# Fitting an antibody to the strands of a WYL domain

The surface this antibody covered was built mostly from beta strands, with charged, polar and hydrophobic side chains lying close together and a loop alongside. It belongs to a WYL domain-containing protein from Clostridia.

Target sequence: MKVIAENVEMVAWFDHAGTPRPVRFRHRGTVVRVENIQEIRDERLAGQRIKLYRCQSIINEELKVYELKYELDSCKWYLWKG

Starting antibody Fv: VH: QVQLQESGPGLVKPSETLSLTCTVSGFSITRTIWHWVRQAPGKGLEWLGVIMGGDFTDYNTPFTSRLTISVDTSKNQFSLKLSSVTAADTAVYYCARLSRDDDDHWGQGTLVTVSS VL: EIVLTQSPDFQSVTPKEKVTITCRASQSVLDYLHWYQQKPDQSPKLLIKHISTLESGIPSRFSGSGSGTDFTLTINSLEAEDAATYYCQQGIPYPYTFGQGTKLEIK

Predicted structure:
Amino acid sequence: MKVIAENVEMVAWFDHAGTPRPVRFRHRGTVVRVENIQEIRDERLAGQRIKLYRCQSIINEELKVYELKYELDSCKWYLWKG
Amino acid sequence: QVQLQESGPGLVKPSETLSLTCTVSGFSITRTIWHWVRQAPGKGLEWLGVIMGGDFTDYNTPFTSRLTISVDTSKNQFSLKLSSVTAADTAVYYCARLSRDDDDHWGQGTLVTVSS
Amino acid sequence: EIVLTQSPDFQSVTPKEKVTITCRASQSVLDYLHWYQQKPDQSPKLLIKHISTLESGIPSRFSGSGSGTDFTLTINSLEAEDAATYYCQQGIPYPYTFGQGTKLEIK
Repeated sequence: MKVIAENVEMVAWFDHAGTPRPVRFRHRGTVVRVENIQEIRDERLAGQRIKLYRCQSIINEELKVYELKYELDSCKWYLWKG
Repeated sequence: QVQLQESGPGLVKPSETLSLTCTVSGFSITRTIWHWVRQAPGKGLEWLGVIMGGDFTDYNTPFTSRLTISVDTSKNQFSLKLSSVTAADTAVYYCARLSRDDDDHWGQGTLVTVSS
Repeated sequence: EIVLTQSPDFQSVTPKEKVTITCRASQSVLDYLHWYQQKPDQSPKLLIKHISTLESGIPSRFSGSGSGTDFTLTINSLEAEDAATYYCQQGIPYPYTFGQGTKLEIK
């Protein structure tokens, strides 16, 4: 996957423990529903806590695999790799 | 029109493997997301699991050790295998496409009885 | 896992009356709450998606409302053909979950 690192608008769902799950986001005018999350990794980058989500969606009738990043401290979401 | 049809044995012995196939017409099996749902007699609906892209699966927690969902792309079919069955696995089994950007599609359901 | 609790479990109703069925989620499901109708020996049929959007071909006497954790299915003038079991379903995280069902019978 190629690094994109694009900040995105995100609808996220947080469970009672405060664990986030990305639900849908906007990318270049198109709303993308997160159909499935294959893997979640917790990492630290420059002292910042992040979560990386390896996701799948149906886009233009094709299954696409991509990665989202959530920065816990800033509460910002990124389309990280695609 | 997308159409789904379940097939498989209606009777399975305890401790054996329940095996069902969903035949899909009107849409390619590898392009979207397919679900299995079951309903025990007189009970509610229970989601079993999903397969997407012909390869990636996710299973309801009680079934993670017993359930396998797979695809046969040459026949445009997806299948369910549930191992080590008991009487509690007696149910009507449905295959479905539960897409909210399109209409729902359900098979007609098939009753599987687990009995000696 | 999100638990959906419906009320009532069972209701016997007279045709033309208004019927209200509730669904409560153990935590927010945003707008990913859907309603199904199931008649005996039939597959479930989607009535309402995303709280309040009627599926194609569903009569306008059906409506849905609510938000977050509390949702309602309403049948404004019950027809005899509406005798069925009704389920709410959440579609935000896997596993997808259904309410326990509400059975409507005609008096």

All structures and outcomes here were computed, and none was measured. Each variant was compared with the baseline, meaning the best design up to that point. Residues are numbered sequentially along each chain, without an antibody numbering scheme.

## 1. Heavy-chain position 52

Replacing heavy-chain M with H at position 52 came out behind in the prediction. The methionine, in CDR-H2, had rested against target N36. A rigid, more polar ring may have fitted there less well, but the variant could not be placed reliably on the target, and it was dropped.

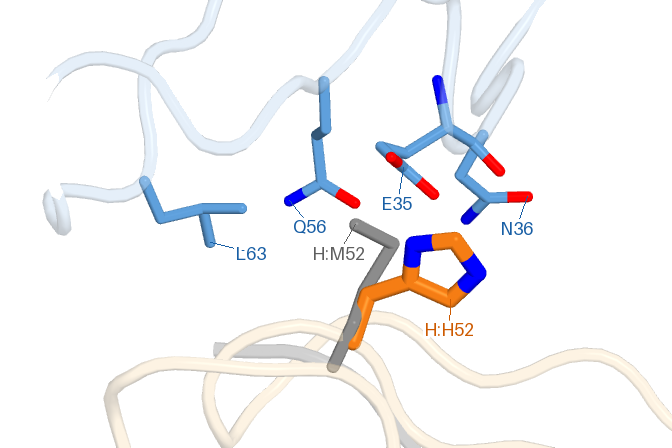
Heavy-chain M (gray) to H (orange) at position 52, overlaid on the baseline pose, with target E35, N36, Q56 and L63 (blue). In every panel, a dashed line is a polar contact in that particular model; a bond that most other predictions lack is treated as absent in the text.

## 2. Heavy-chain 33 and light-chain 93

Heavy-chain I to K at position 33, together with light-chain P to E at position 93, was expected to hurt. The isoleucine had lain against target E35 and the proline against target W13. The new contacts were uncertain, though putting charges into two nonpolar contacts plausibly cost more than any attraction between lysine and E35 repaid. Neither replacement was kept.

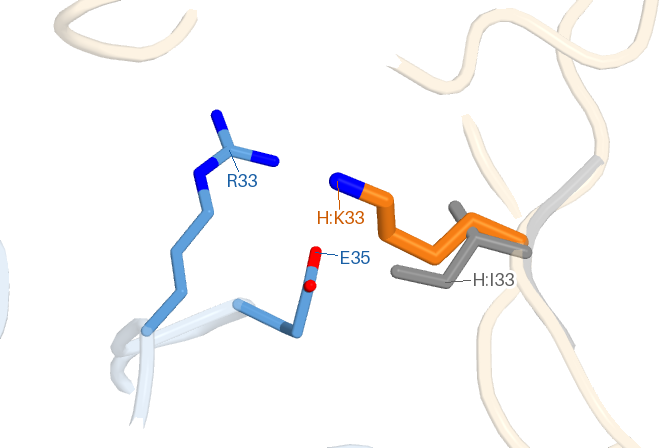
Heavy-chain I to K at position 33, overlaid on the baseline pose, with target R33 and E35.

## 3. Light-chain 31 and 94

Two light-chain replacements, D to Q at position 31 and Y to K at position 94, were expected to reduce affinity. The aspartate had formed a salt bridge with target R24, which neutral glutamine cannot reproduce, while the tyrosine had only grazed target E35 and N36. No dependable pose emerged, and the baseline stood.

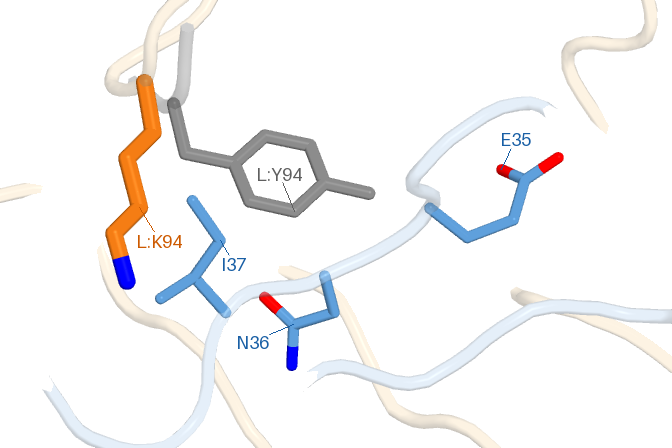
Light-chain Y to K at position 94, overlaid on the baseline pose, with target E35, N36 and I37.

## 4. Light-chain position 32

Light-chain Y to W at position 32 fell behind in the prediction and was set aside. This CDR-L1 tyrosine had two roles, packing against target V23 and R33 and hydrogen bonding to R24. Tryptophan is bulkier and has no hydroxyl, so it may have disturbed both, although its placement remained unresolved.

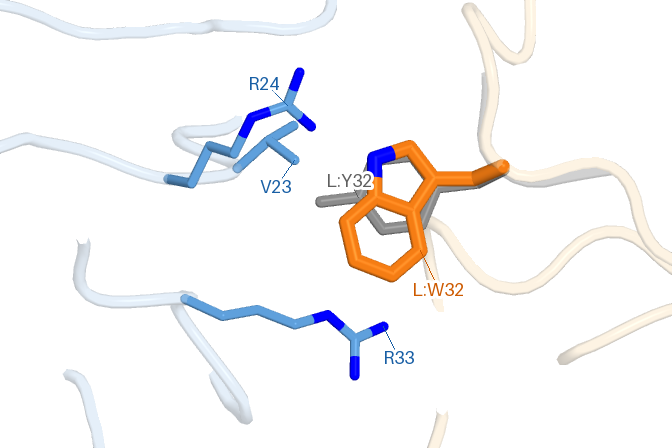
Light-chain Y to W at position 32, overlaid on the baseline pose, with target V23, R24 and R33.

## 5. Light-chain 28 and 93

Light-chain S to W at position 28 and P to I at position 93 came out ahead in the prediction, and both entered the baseline. The tryptophan kept the serine's backbone hydrogen bond to target W13. The isoleucine leaned on target R21, whereas the proline had touched W13.

Elsewhere, heavy-chain M52 reached target L63, while light-chain I2, Q27 and I92 lost contact with target W13, H16 and V23, respectively. The antibody may have settled differently as a whole, and neither replacement could take the credit alone.

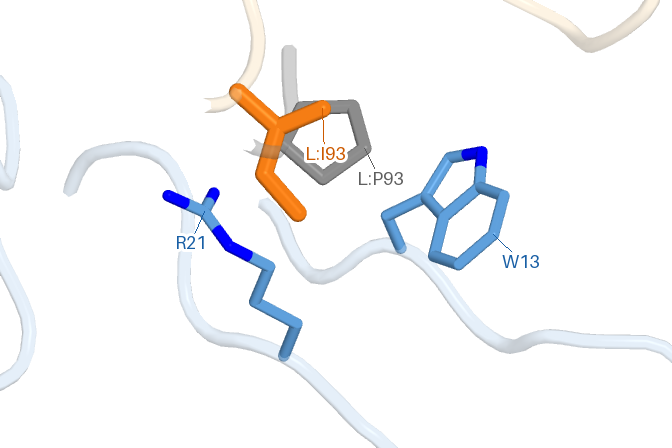
Light-chain P to I at position 93, with target W13 and R21.

## 6. Light-chain 28 and 32

Light-chain W to S at position 28, paired with Y to F at position 32, was expected to hurt greatly and was discarded. The resulting pose was unreliable. Phenylalanine lacks the hydroxyl that probably bonded to target R24, which would fit the earlier result with tryptophan at position 32. The return to serine may also have contributed.

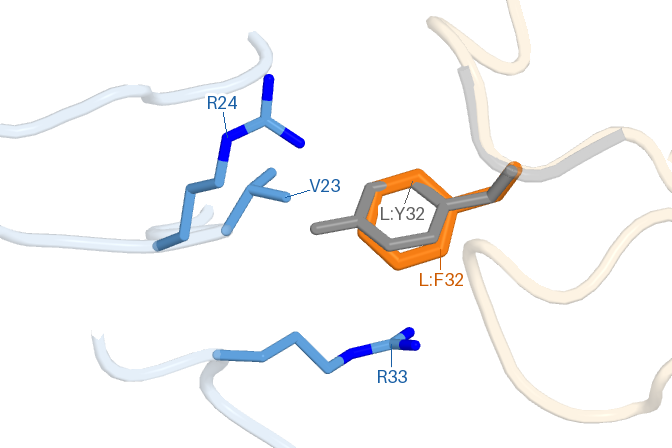
Light-chain Y to F at position 32, overlaid on the baseline pose, with target V23, R24 and R33.

## 7. Light-chain position 31

On its own, light-chain D to Q at position 31 came out far behind in the prediction. The salt bridge to target R24 was no longer possible, and no clear binding arrangement emerged. Since glutamine can still hydrogen bond, the result suggested that the negative charge mattered. The aspartate stayed.

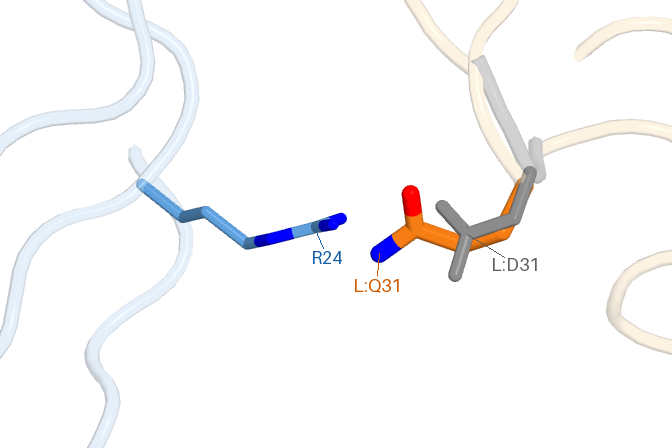
Light-chain D to Q at position 31, overlaid on the baseline pose, with target R24.

## 8. Heavy-chain 53 and 100

Heavy-chain G to A at position 53 and R to E at position 100 came out about level in the prediction. Alanine, like glycine, only brushed target L63. In CDR-H3, the arginine had scarcely met target R33, whereas glutamate formed a salt bridge with it. Light-chain I93 also gained contact with target W13. These additions did not explain the flat result, and the baseline was unchanged.

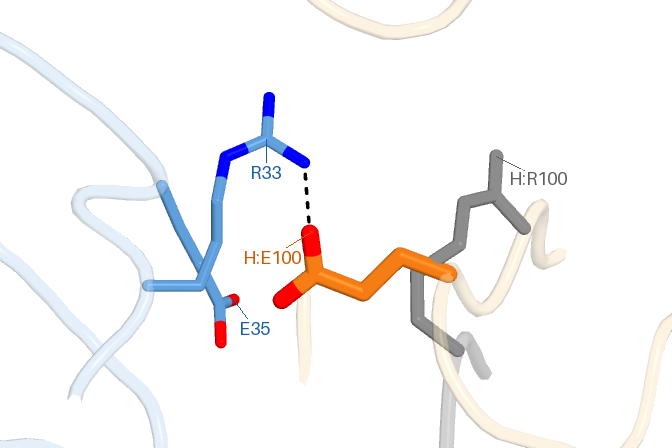
Heavy-chain R to E at position 100, with target R33 and E35.

## 9. Heavy-chain 31 and light-chain 91

Combining heavy-chain R to Y at position 31 with light-chain G to S at position 91 was expected to reduce affinity. The arginine had held target E61 through packing, a salt bridge and a hydrogen bond to its backbone. The glycine's backbone had bonded to target R33. Lost charge pairing or crowding by serine could have been responsible, but the pose was too uncertain to tell. Both replacements were dropped.

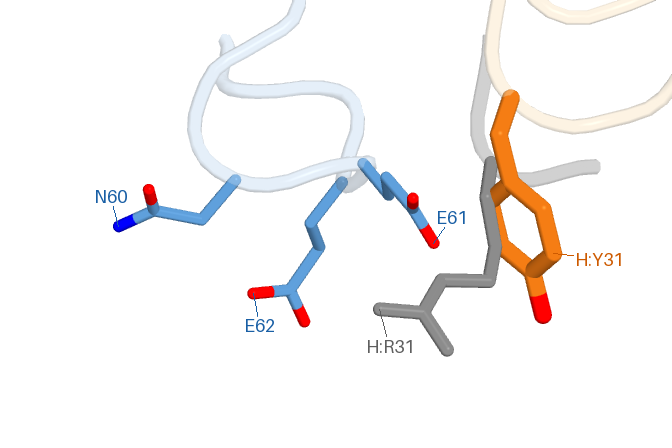
Heavy-chain R to Y at position 31, with target N60, E61 and E62.

## 10. Heavy-chain 32 and 56

With heavy-chain T to Y at position 32 and F to Q at position 56, the variant landed far behind in the prediction and was not kept. The threonine had lightly touched target I58, and the phenylalanine had covered target N36, Q38 and Q56. The new contacts could not be established, but glutamine may have offered too little packing surface, or tyrosine too much bulk.

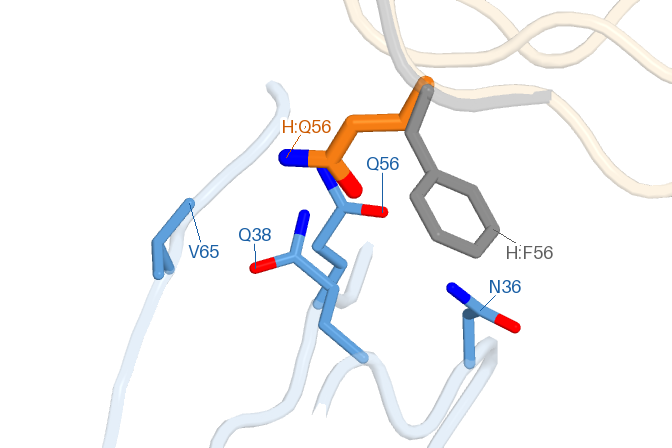
Heavy-chain F to Q at position 56, overlaid on the baseline pose, with target N36, Q38, Q56 and V65.

## 11. Heavy-chain position 100

Heavy-chain R to W at position 100 was expected to reduce affinity sharply, so the baseline held. The arginine had made only marginal contact with target R33, leaving little to lose. Perhaps the broad, rigid indole could not be accommodated, though there was no trustworthy pose to show it.

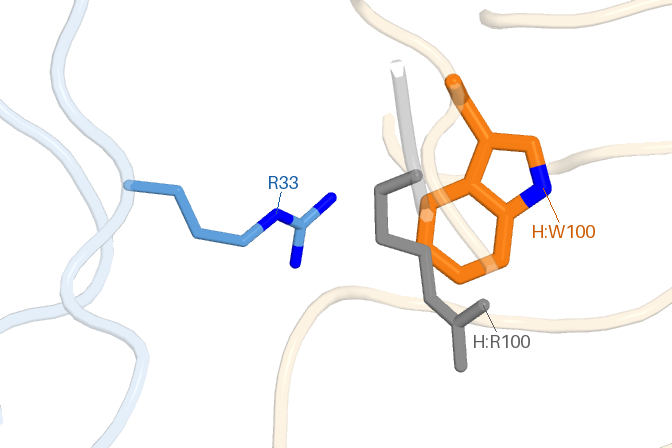
Heavy-chain R to W at position 100, with target R33.

## 12. Heavy-chain position 56

Heavy-chain F to Y at position 56 made little difference to the prediction. The ring still lay against target N36 and Q38 but no longer Q56, and heavy-chain R31 lost its salt bridge to target E61. Either aromatic residue seemed acceptable here, and phenylalanine remained.

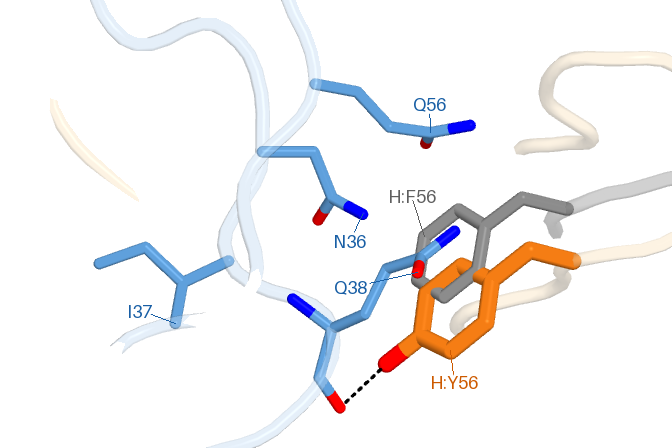
Heavy-chain F to Y at position 56, with target N36, I37, Q38 and Q56.

## 13. Heavy-chain 53 and 100

Heavy-chain G to E at position 53, alongside R to Y at position 100, came out far behind in the prediction and was discarded. The original residues had only skimmed target L63 and R33, respectively, and their replacements could not be located with confidence. A charge beside leucine may have been unwelcome, as may another aromatic ring at position 100.

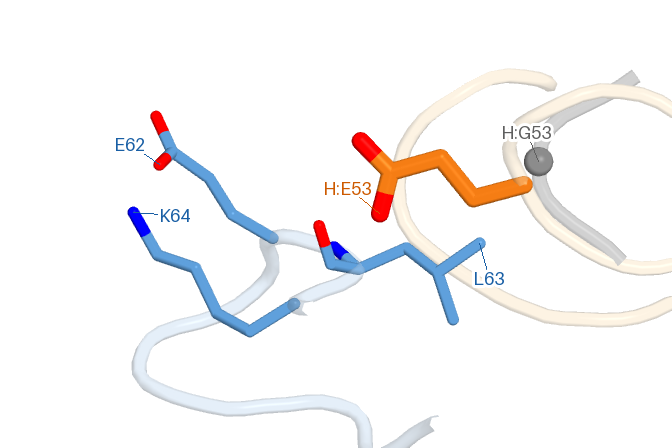
Heavy-chain G to E at position 53, overlaid on the baseline pose, with target E62, L63 and K64.

## 14. Heavy-chain 52 and 100

Heavy-chain M to I at position 52 and R to E at position 100 were together expected to enhance affinity, and became part of the baseline. Methionine had touched target N36, Q56 and L63, while the branched isoleucine sat against N36 and I58. Glutamate again bridged to target R33.

Heavy-chain F56 exchanged target N36 for the hydrophobic L63 and V65, and heavy-chain F27 reached target E61. The same salt bridge had brought no net gain in variant 8, so this repacking plausibly mattered, but neither replacement was tested alone.

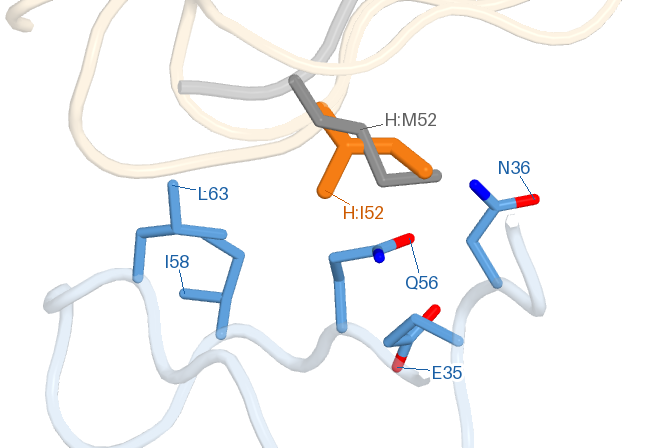
Heavy-chain M to I at position 52, with target E35, N36, Q56, I58 and L63.

## 15. Heavy-chain 33 and light-chain 94

Heavy-chain I to K at position 33 with light-chain Y to E at position 94 was expected to hurt badly, and neither was retained. The isoleucine had packed against target E35 and I58, and the tyrosine against target N36. Although the new geometry was unclear, lysine probably suited I58 poorly, and glutamate may have been repelled by E35.

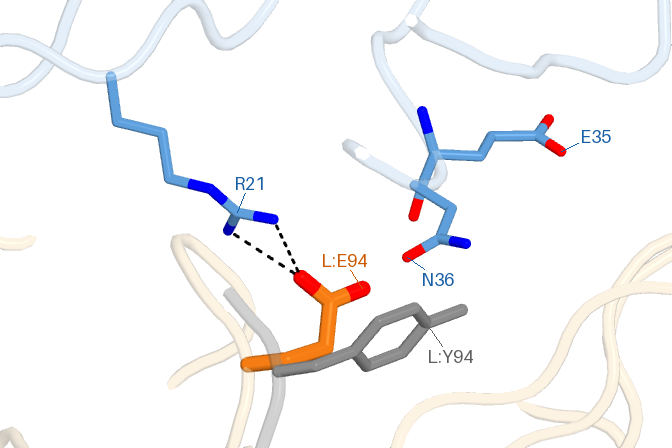
Light-chain Y to E at position 94, with target R21, E35 and N36.

## 16. Heavy-chain position 55

Heavy-chain D to V at position 55 was expected to help and was carried forward. Both side chains rested on target L63, so the likely difference was chemical. Valine offers leucine a nonpolar partner and avoids the cost of partly stripping water from a carboxylate.

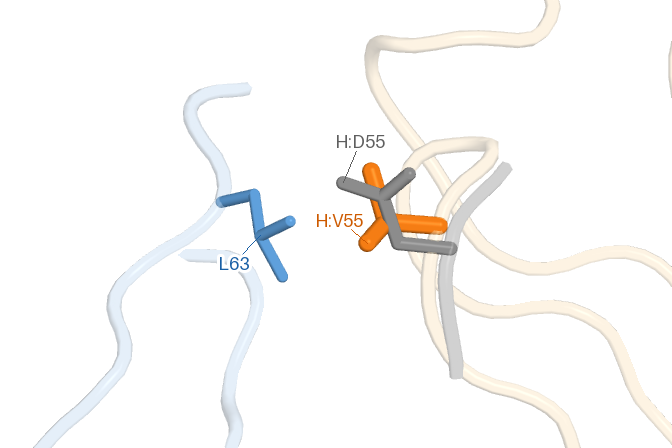
Heavy-chain D to V at position 55, with target L63.

## What this target wants from a binder

Variant 16 was the best overall and came out far ahead of the start in the prediction, with an interface modelled at moderate confidence. It carried heavy-chain I52, V55 and E100, plus light-chain W28 and I93.

Final sequence: VH: QVQLQESGPGLVKPSETLSLTCTVSGFSITRTIWHWVRQAPGKGLEWLGVIIGGVFTDYNTPFTSRLTISVDTSKNQFSLKLSSVTAADTAVYYCARLSEDDDDHWGQGTLVTVSS VL: EIVLTQSPDFQSVTPKEKVTITCRASQWVLDYLHWYQQKPDQSPKLLIKHISTLESGIPSRFSGSGSGTDFTLTINSLEAEDAATYYCQQGIIYPYTFGQGTKLEIK

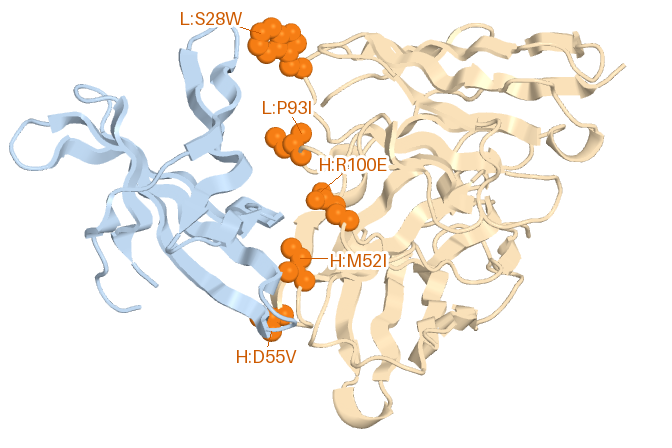
The final complex, with the target pale blue, the antibody pale orange and side chains that differ from the start as orange spheres.

The predictions favored acidic partners for the target's arginines: light-chain D31 for R24 and, less conclusively, heavy-chain E100 for R33. They preferred tyrosine at light-chain 32, where it packed against target V23 and R33 and bonded to R24. In the final model, the backbones of light-chain G91 and I92 also held target R33, and light-chain Y94 and Y96 hydrogen bonded to target E35. Light-chain W28 and I93, favored as a pair, met target W13 and R21.

Across target I58, L63, V65 and their polar neighbors, the predictions favored nonpolar packing, with aliphatic side chains at heavy-chain 33, 52 and 55 and an aromatic ring at 56.

They disfavored neutralizing light-chain D31, replacing light-chain Y32 with another aromatic, and placing histidine at heavy-chain 52 or a large ring at heavy-chain 100. Charges at heavy-chain 33 and 53 or light-chain 93 and 94 also looked worth avoiding, as did replacing heavy-chain R31 or light-chain G91, though that evidence came only from paired replacements.